Q: What surface does this nanobody cover on its target, a bacterial DUF721 domain-containing protein? Here are the starting sequences.

Target: MPPPSNNRKLIHIRDILATALEKYRPAKDTEMTRIWDIWETAVGQPVAMNAKPHAFRDGVLIVHVSSSSWIHQLKFLEKQMTANINAHLDQSLVQQIRFKIGSIYS

Nanobody: QVQLVESGGGLVQAGGSLRLSCAASGFELKSWFDYWYRQAPGKEREWVAAIFPVGPRIEYADSVKGRFTISRDNAKNTVYLQMNSLKPEDTAVYYCYVFQEGEYWGQGTQVTVSA

A: It covers a mostly helical face, comprising target residues Thr41 to Val47 and a stretch from around Trp70 to His88. Nonpolar side chains such as Val43, Pro46, Phe76 and Leu77 lie among polar ones such as Gln73, Gln80 and Asn84. Numbering runs sequentially along each chain, without an antibody scheme. All structures and outcomes here are computed, not measured. Each design is compared with the parent, meaning the best design so far.

Q: What does E101G do in CDR3?

A: It is predicted to be tolerated, with no real gain, so the parent stays. The binder's Glu101 only grazes target Ala83 and Asn84, suggesting that its side chain has little to lose. Glycine makes a backbone hydrogen bond to Asn84.

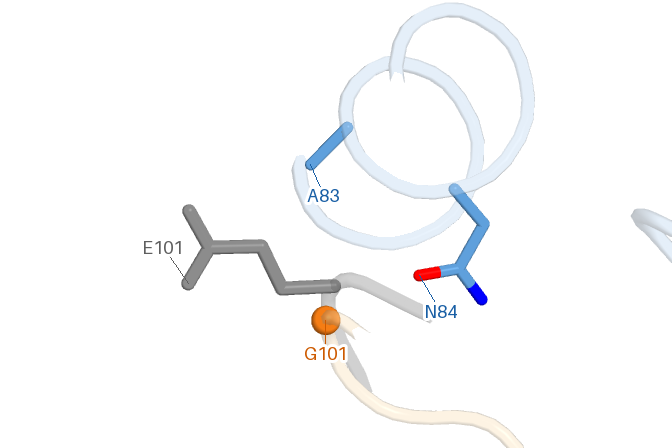
E101G beside target Ala83 and Asn84, with the old side chain gray, the new one orange and target residues blue. The close-ups each come from a single predicted structure, whose polar contacts are dashed; the text goes by what most predictions agree on, which may be fewer bonds.

Q: What about W32Y+P53I+R57H+Q100N?

A: This is predicted to be damaging and is dropped. In the parent, Trp32 rests on target Gln80, which Gln100 just brushes, and Pro53 lies against target Phe76 and Leu77. The binder's Arg57 hydrogen-bonds to target Ser69 and leans on Trp70 and Gln73. The variant has no reliable pose, so its new contacts are unknown.

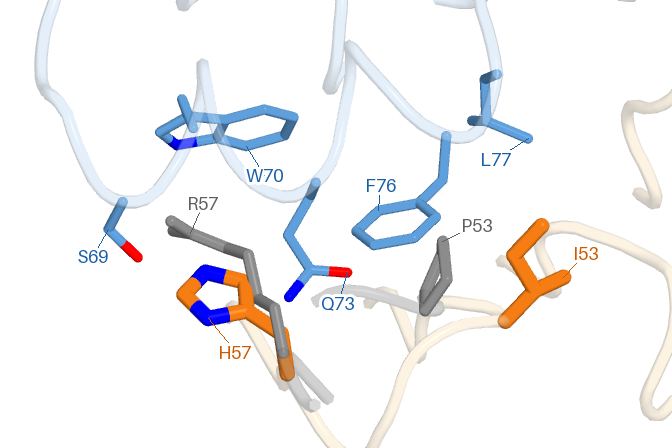
R57H and P53I near target Ser69, Trp70, Gln73, Phe76 and Leu77.

Q: And W32A+P53G+R57L+E101G?

A: The modelled interaction gets weaker, and the parent is kept. No dependable placement emerges. Since E101G is harmless alone, suspicion falls on the others: alanine removes the ring against target Gln80, glycine removes proline's rigidity and nonpolar surface, and leucine cannot hydrogen-bond to target Ser69.

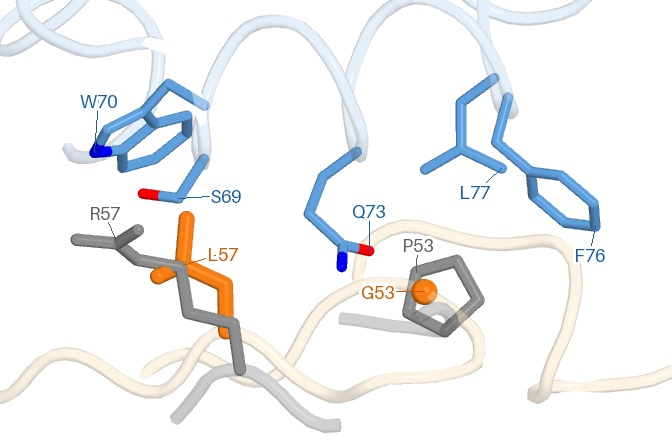
R57L and P53G with target Ser69, Trp70, Gln73, Phe76 and Leu77.

Q: How does F99L+Q100K+E101G+G102R fare?

A: It is expected to enhance affinity, and all four CDR3 replacements enter the parent. Leu99 keeps phenylalanine's contacts with target Ala42, Val43 and Asn84 but loses Gln80. Lys100 only skims target Asn84, whose backbone-mediated hydrogen bond with the binder shifts from position 102 to Gly101. Arg102 reaches further, lying against target Ala87, hydrogen-bonding to its backbone and forming a salt bridge with Asp90. Elsewhere, the binder's Ala50 loses its packing on target Pro46. The charge pair may help, but the gain belongs to the set.

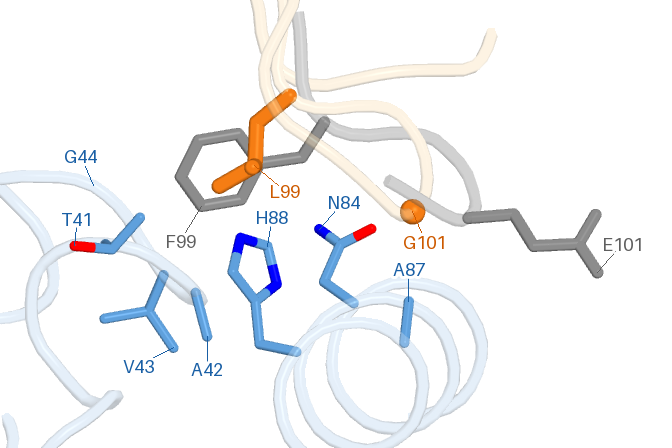
F99L and E101G beside target Thr41 to Gly44, Asn84, Ala87 and His88.

Q: What happens with E59H in CDR2?

A: The modelled interaction gets much stronger, and His59 is carried forward. Glutamate lies against target Trp70. Histidine keeps that contact, adds target Pro46 and hydrogen-bonds to Gln73. A ring with polar nitrogens probably suits this partly nonpolar spot better than a carboxylate does. Nearby, the binder's Val54 gains target Leu77 but loses its backbone hydrogen bond to Gln73, and its Arg57 leaves target Trp70.

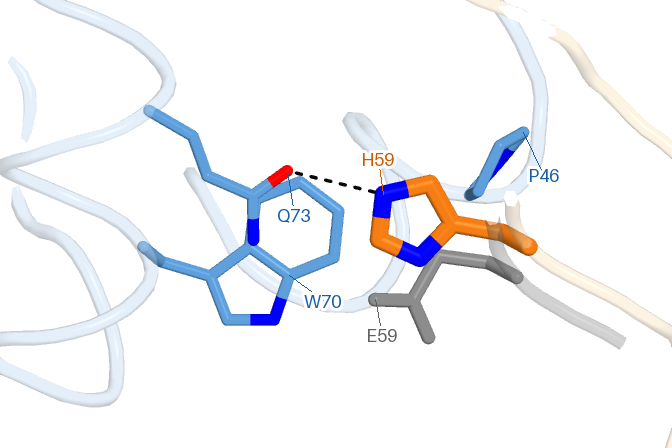
E59H among target Pro46, Trp70 and Gln73.

Q: What comes of F52M+R57S+R102Y+E103R?

A: It is predicted to be very harmful and is discarded, with no trustworthy pose to inspect. The parent's Phe52 nestles among target Pro46, Val47, Trp70 and Leu77, a patch that flexible methionine may fill less well. Its Glu103 touches target Thr41 and hydrogen-bonds to His88, so arginine reverses a charge at the interface. Less seems at stake at binder Arg57, on target Gln73, and Arg102, which in this parent only grazes His88.

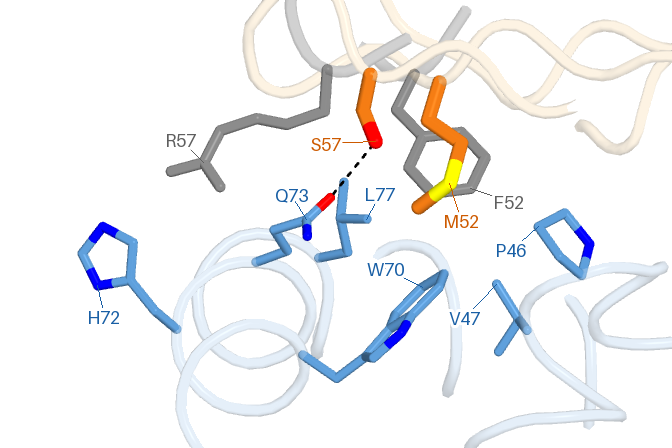
F52M and R57S near target Pro46, Val47, Trp70, His72, Gln73 and Leu77.

Q: And W32N+F52Y+H59Q+E103F?

A: Affinity is expected to fall sharply, so the parent stays. The variant cannot be placed with confidence. On the binder, it removes the Trp32 ring from target Gln80 and Ala83, adds a hydroxyl at the nonpolar contact of Phe52, gives up the His59 ring and loses the Glu103 side chain that bonds to target His88. Any of these could matter.

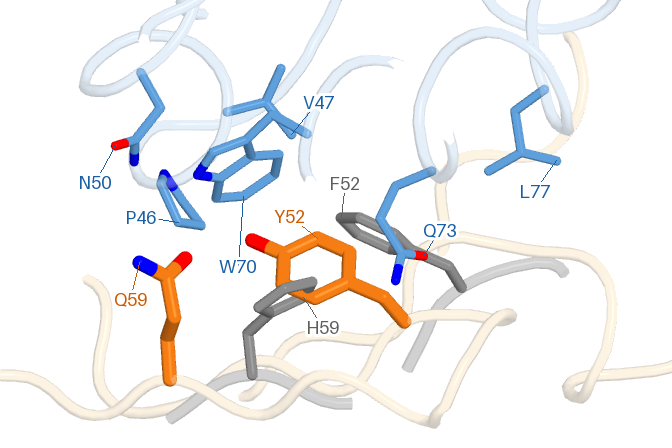
F52Y and H59Q with target Pro46, Val47, Asn50, Trp70, Gln73 and Leu77.

Q: What does S31P+Y35L+P53I+L99V give?

A: A large loss is predicted, and none is kept. The parent's Ser31 lightly touches target Gln80, and its Tyr35 skims target Val43 to Gln45. Binder Pro53 sits on target Leu77 and Gln80, and binder Leu99 on Val43. Moving prolines may reshape the loops, and valine may fall short of Val43, but without a credible pose these are guesses.

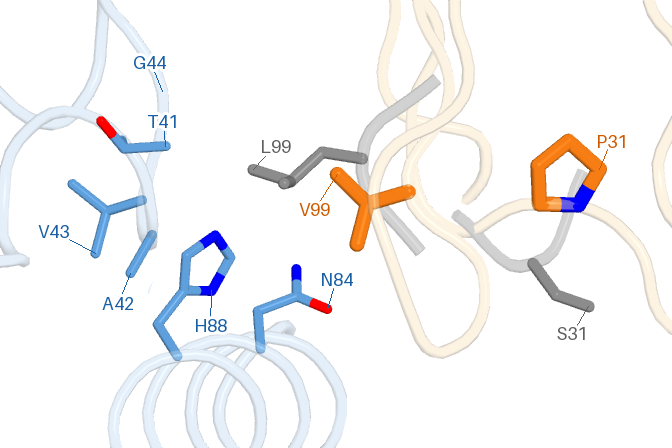
L99V and S31P laid onto the parent's pose, with target Thr41 to Gly44, Asn84 and His88 drawn.

Q: How about Y35D+Y97K+L99D+E103D?

A: This is predicted to be severely damaging and is set aside. Its placement is uncertain. It puts charges where the binder's Tyr35, Tyr97 and Leu99 meet the target's Thr41 to Gln45 stretch, and shortens the acid reaching target His88. Burying charge near target Val43 would plausibly cost favorable contacts with water.

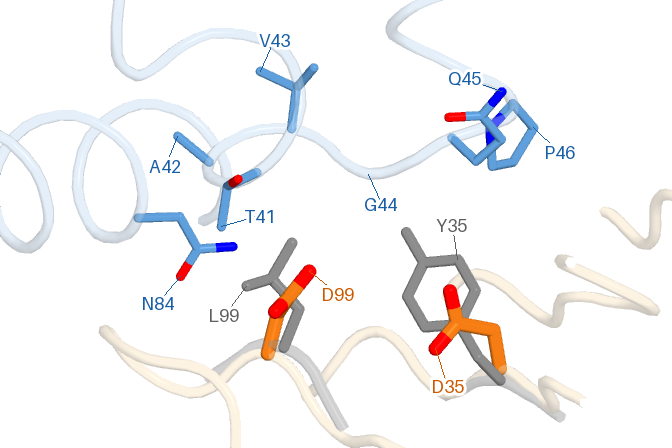
L99D and Y35D laid onto the parent's pose beside target Thr41 to Pro46 and Asn84.

Q: What of S31D+A50I+P53T+L99M?

A: The modelled interaction becomes far weaker, leaving the parent in place. Binder Ser31 and Ala50 have only glancing contacts, with target Gln80 and Pro46 respectively. Threonine removes the proline ring from target Leu77 and Gln80, while methionine alters the fit against Val43. No firm pose shows which matters, though every design replacing Pro53 so far fares worse.

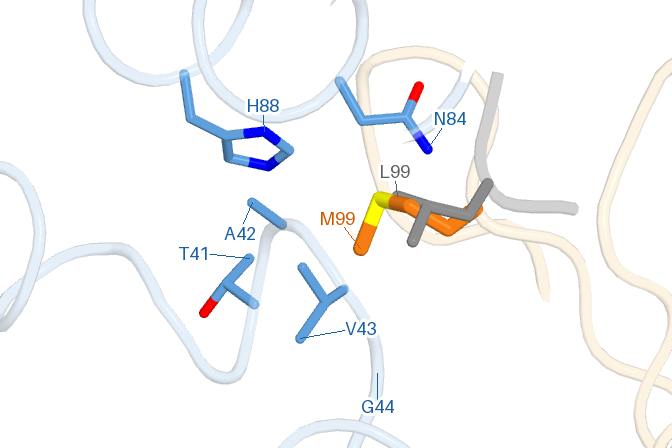
L99M near target Thr41 to Gly44, Asn84 and His88.

Q: And W32S+F33V+R57G+K100D?

A: It is expected to reduce affinity greatly and is not adopted. The binder's Trp32 and Phe33 together cover target Leu77, Gln80 and Ala83, and smaller side chains probably leave that surface exposed. Glycine also removes the side chain on target Gln73, while aspartate reverses a charge that scarcely reaches Asn84. The variant's own contacts are unresolved.

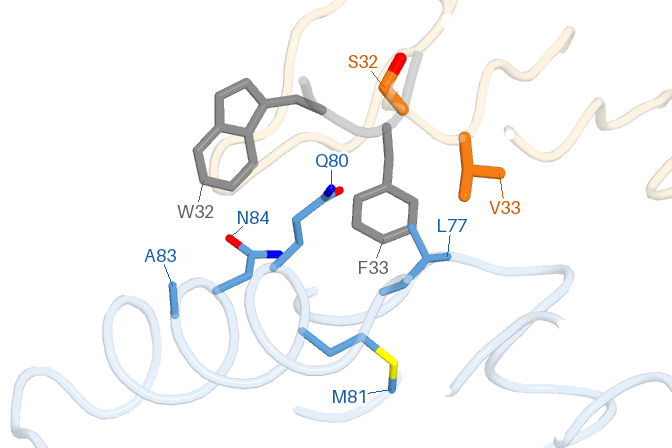
F33V and W32S facing target Leu77, Gln80, Met81, Ala83 and Asn84.

Q: What is the outcome of F33E+A50Y+L99F+G101L?

A: The set is predicted to be highly harmful, and the parent stands. There is no convincing pose. Glutamate replaces an aromatic contact with target Leu77, and tyrosine adds bulk near target Pro46. Leucine may constrain the backbone where binder Gly101 hydrogen-bonds to target Asn84 and His88. L99F merely restores the starting residue.

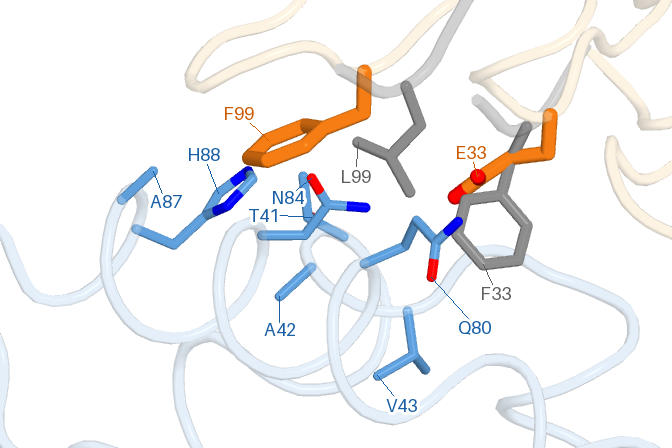
L99F and F33E laid onto the parent's pose, with target Thr41 to Val43, Gln80, Asn84, Ala87 and His88.

Q: What does R102L do alone?

A: It is predicted to be harmless but no better, so arginine stays. The parent's Arg102 hardly meets target His88, whereas leucine settles against Ala87 and His88. Positive charge therefore seems dispensable here, despite the salt bridge seen earlier.

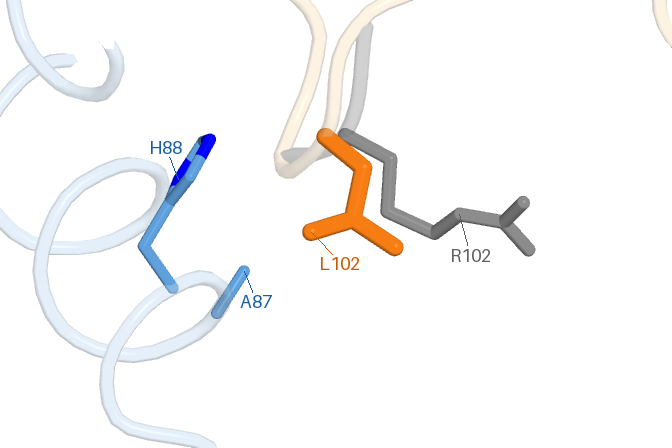
R102L beside target Ala87 and His88.

Q: And K30S in CDR1?

A: The modelled interaction is essentially unchanged, as is the parent. Neither lysine nor serine makes a lasting contact with the target, which fits the neutral result.

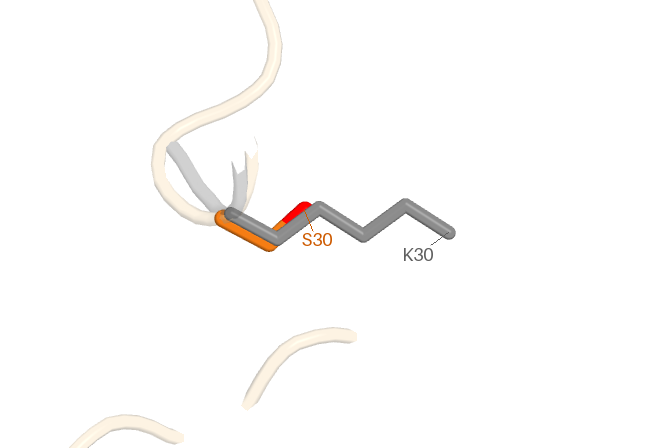
K30S, with no target residue close enough to be drawn.

Q: How does A50I+V54W+R57S+Y97K do?

A: It is predicted to be strongly damaging and is rejected. Binder Val54 lies on target Phe76 and Leu77, but tryptophan finds no stable contact. Ile50 presses more closely on target Pro46, Ser57 retains Gln73, and Lys97 remains marginal near Thr41. Elsewhere, binder Tyr35 and Phe52 pick up target Gly44 and Leu74 respectively. However, binder Phe33 loses target Gln80, binder Trp47 loses Met49, and Gly101 loses its hydrogen bond to His88. These scattered changes suggest a shifted fit.

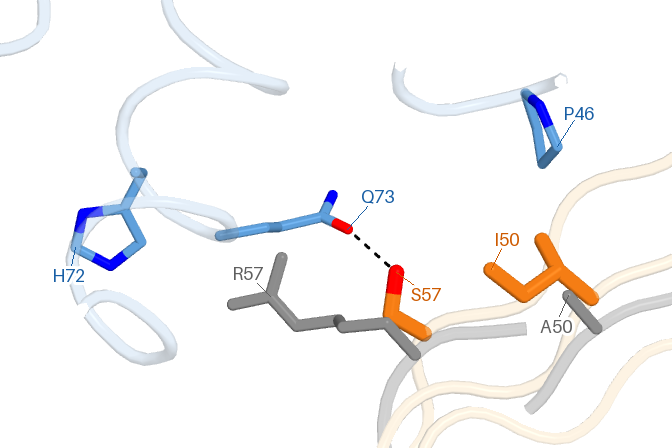
A50I and R57S near target Pro46, His72 and Gln73.

Q: What about K30S+S31D+V54N+R57F?

A: This is predicted to be advantageous and becomes the parent. Ser30 remains out of contact. Where the binder's Ser31 only brushes target Gln80, Asp31 makes a backbone hydrogen bond to it. Asn54 exchanges valine's nonpolar contacts for a hydrogen bond to the backbone of target Phe76. Phe57 keeps arginine's contact with target Gln73 and extends onto Phe76, perhaps taking over some of valine's role. K30S is neutral alone, and the other three cannot be credited separately.

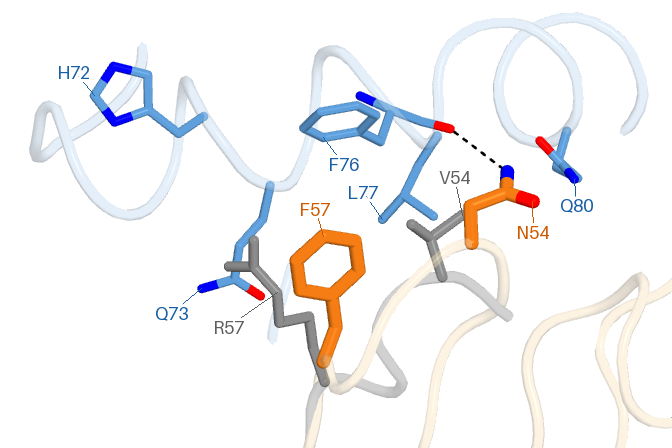
V54N and R57F beside target His72, Gln73, Phe76, Leu77 and Gln80.

Q: Which design is best overall?

A: That one, carrying K30S+S31D+V54N+R57F+E59H+F99L+Q100K+E101G+G102R. Its predicted interaction is far stronger than the starting design's, and its interface is modelled confidently, with binder Arg102 again paired with target Asp90.

Final sequence: QVQLVESGGGLVQAGGSLRLSCAASGFELSDWFDYWYRQAPGKEREWVAAIFPNGPFIHYADSVKGRFTISRDNAKNTVYLQMNSLKPEDTAVYYCYVLKGREYWGQGTQVTVSA

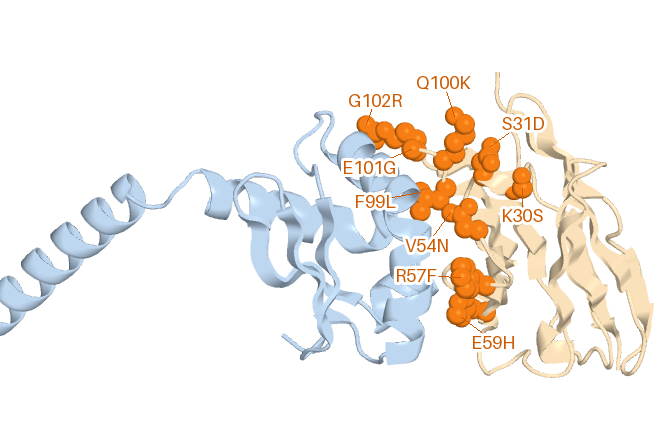
The final complex, with the target pale blue, the binder pale orange and side chains that differ from the start as orange spheres.

Q: What does this target want from a binder?

A: The predictions favor rings over its nonpolar surface: binder Trp47 and Phe52 around target Pro46, and binder Trp32, Phe33 and Pro53 along target Leu77 to Ala83. The clearest single preference is histidine over glutamate at binder position 59, meeting target Pro46, Trp70 and Gln73.

As parts of groups, they favor the binder's Asn54 and Phe57 at target Phe76, Asp31 at Gln80, Leu99 at Val43, and Gly101 at Asn84 and His88. Binder Tyr35 and Glu103 supply hydrogen bonds to target Val43 and His88 respectively, while binder positions 30 and 102 allow some variation.

They disfavor designs that shrink the CDR1 aromatics, replace binder Phe52, Pro53 or Glu103, add bulk at position 50, or put charge against target Val43 or Leu77. These cautions all come from combined replacements, so each is an inference.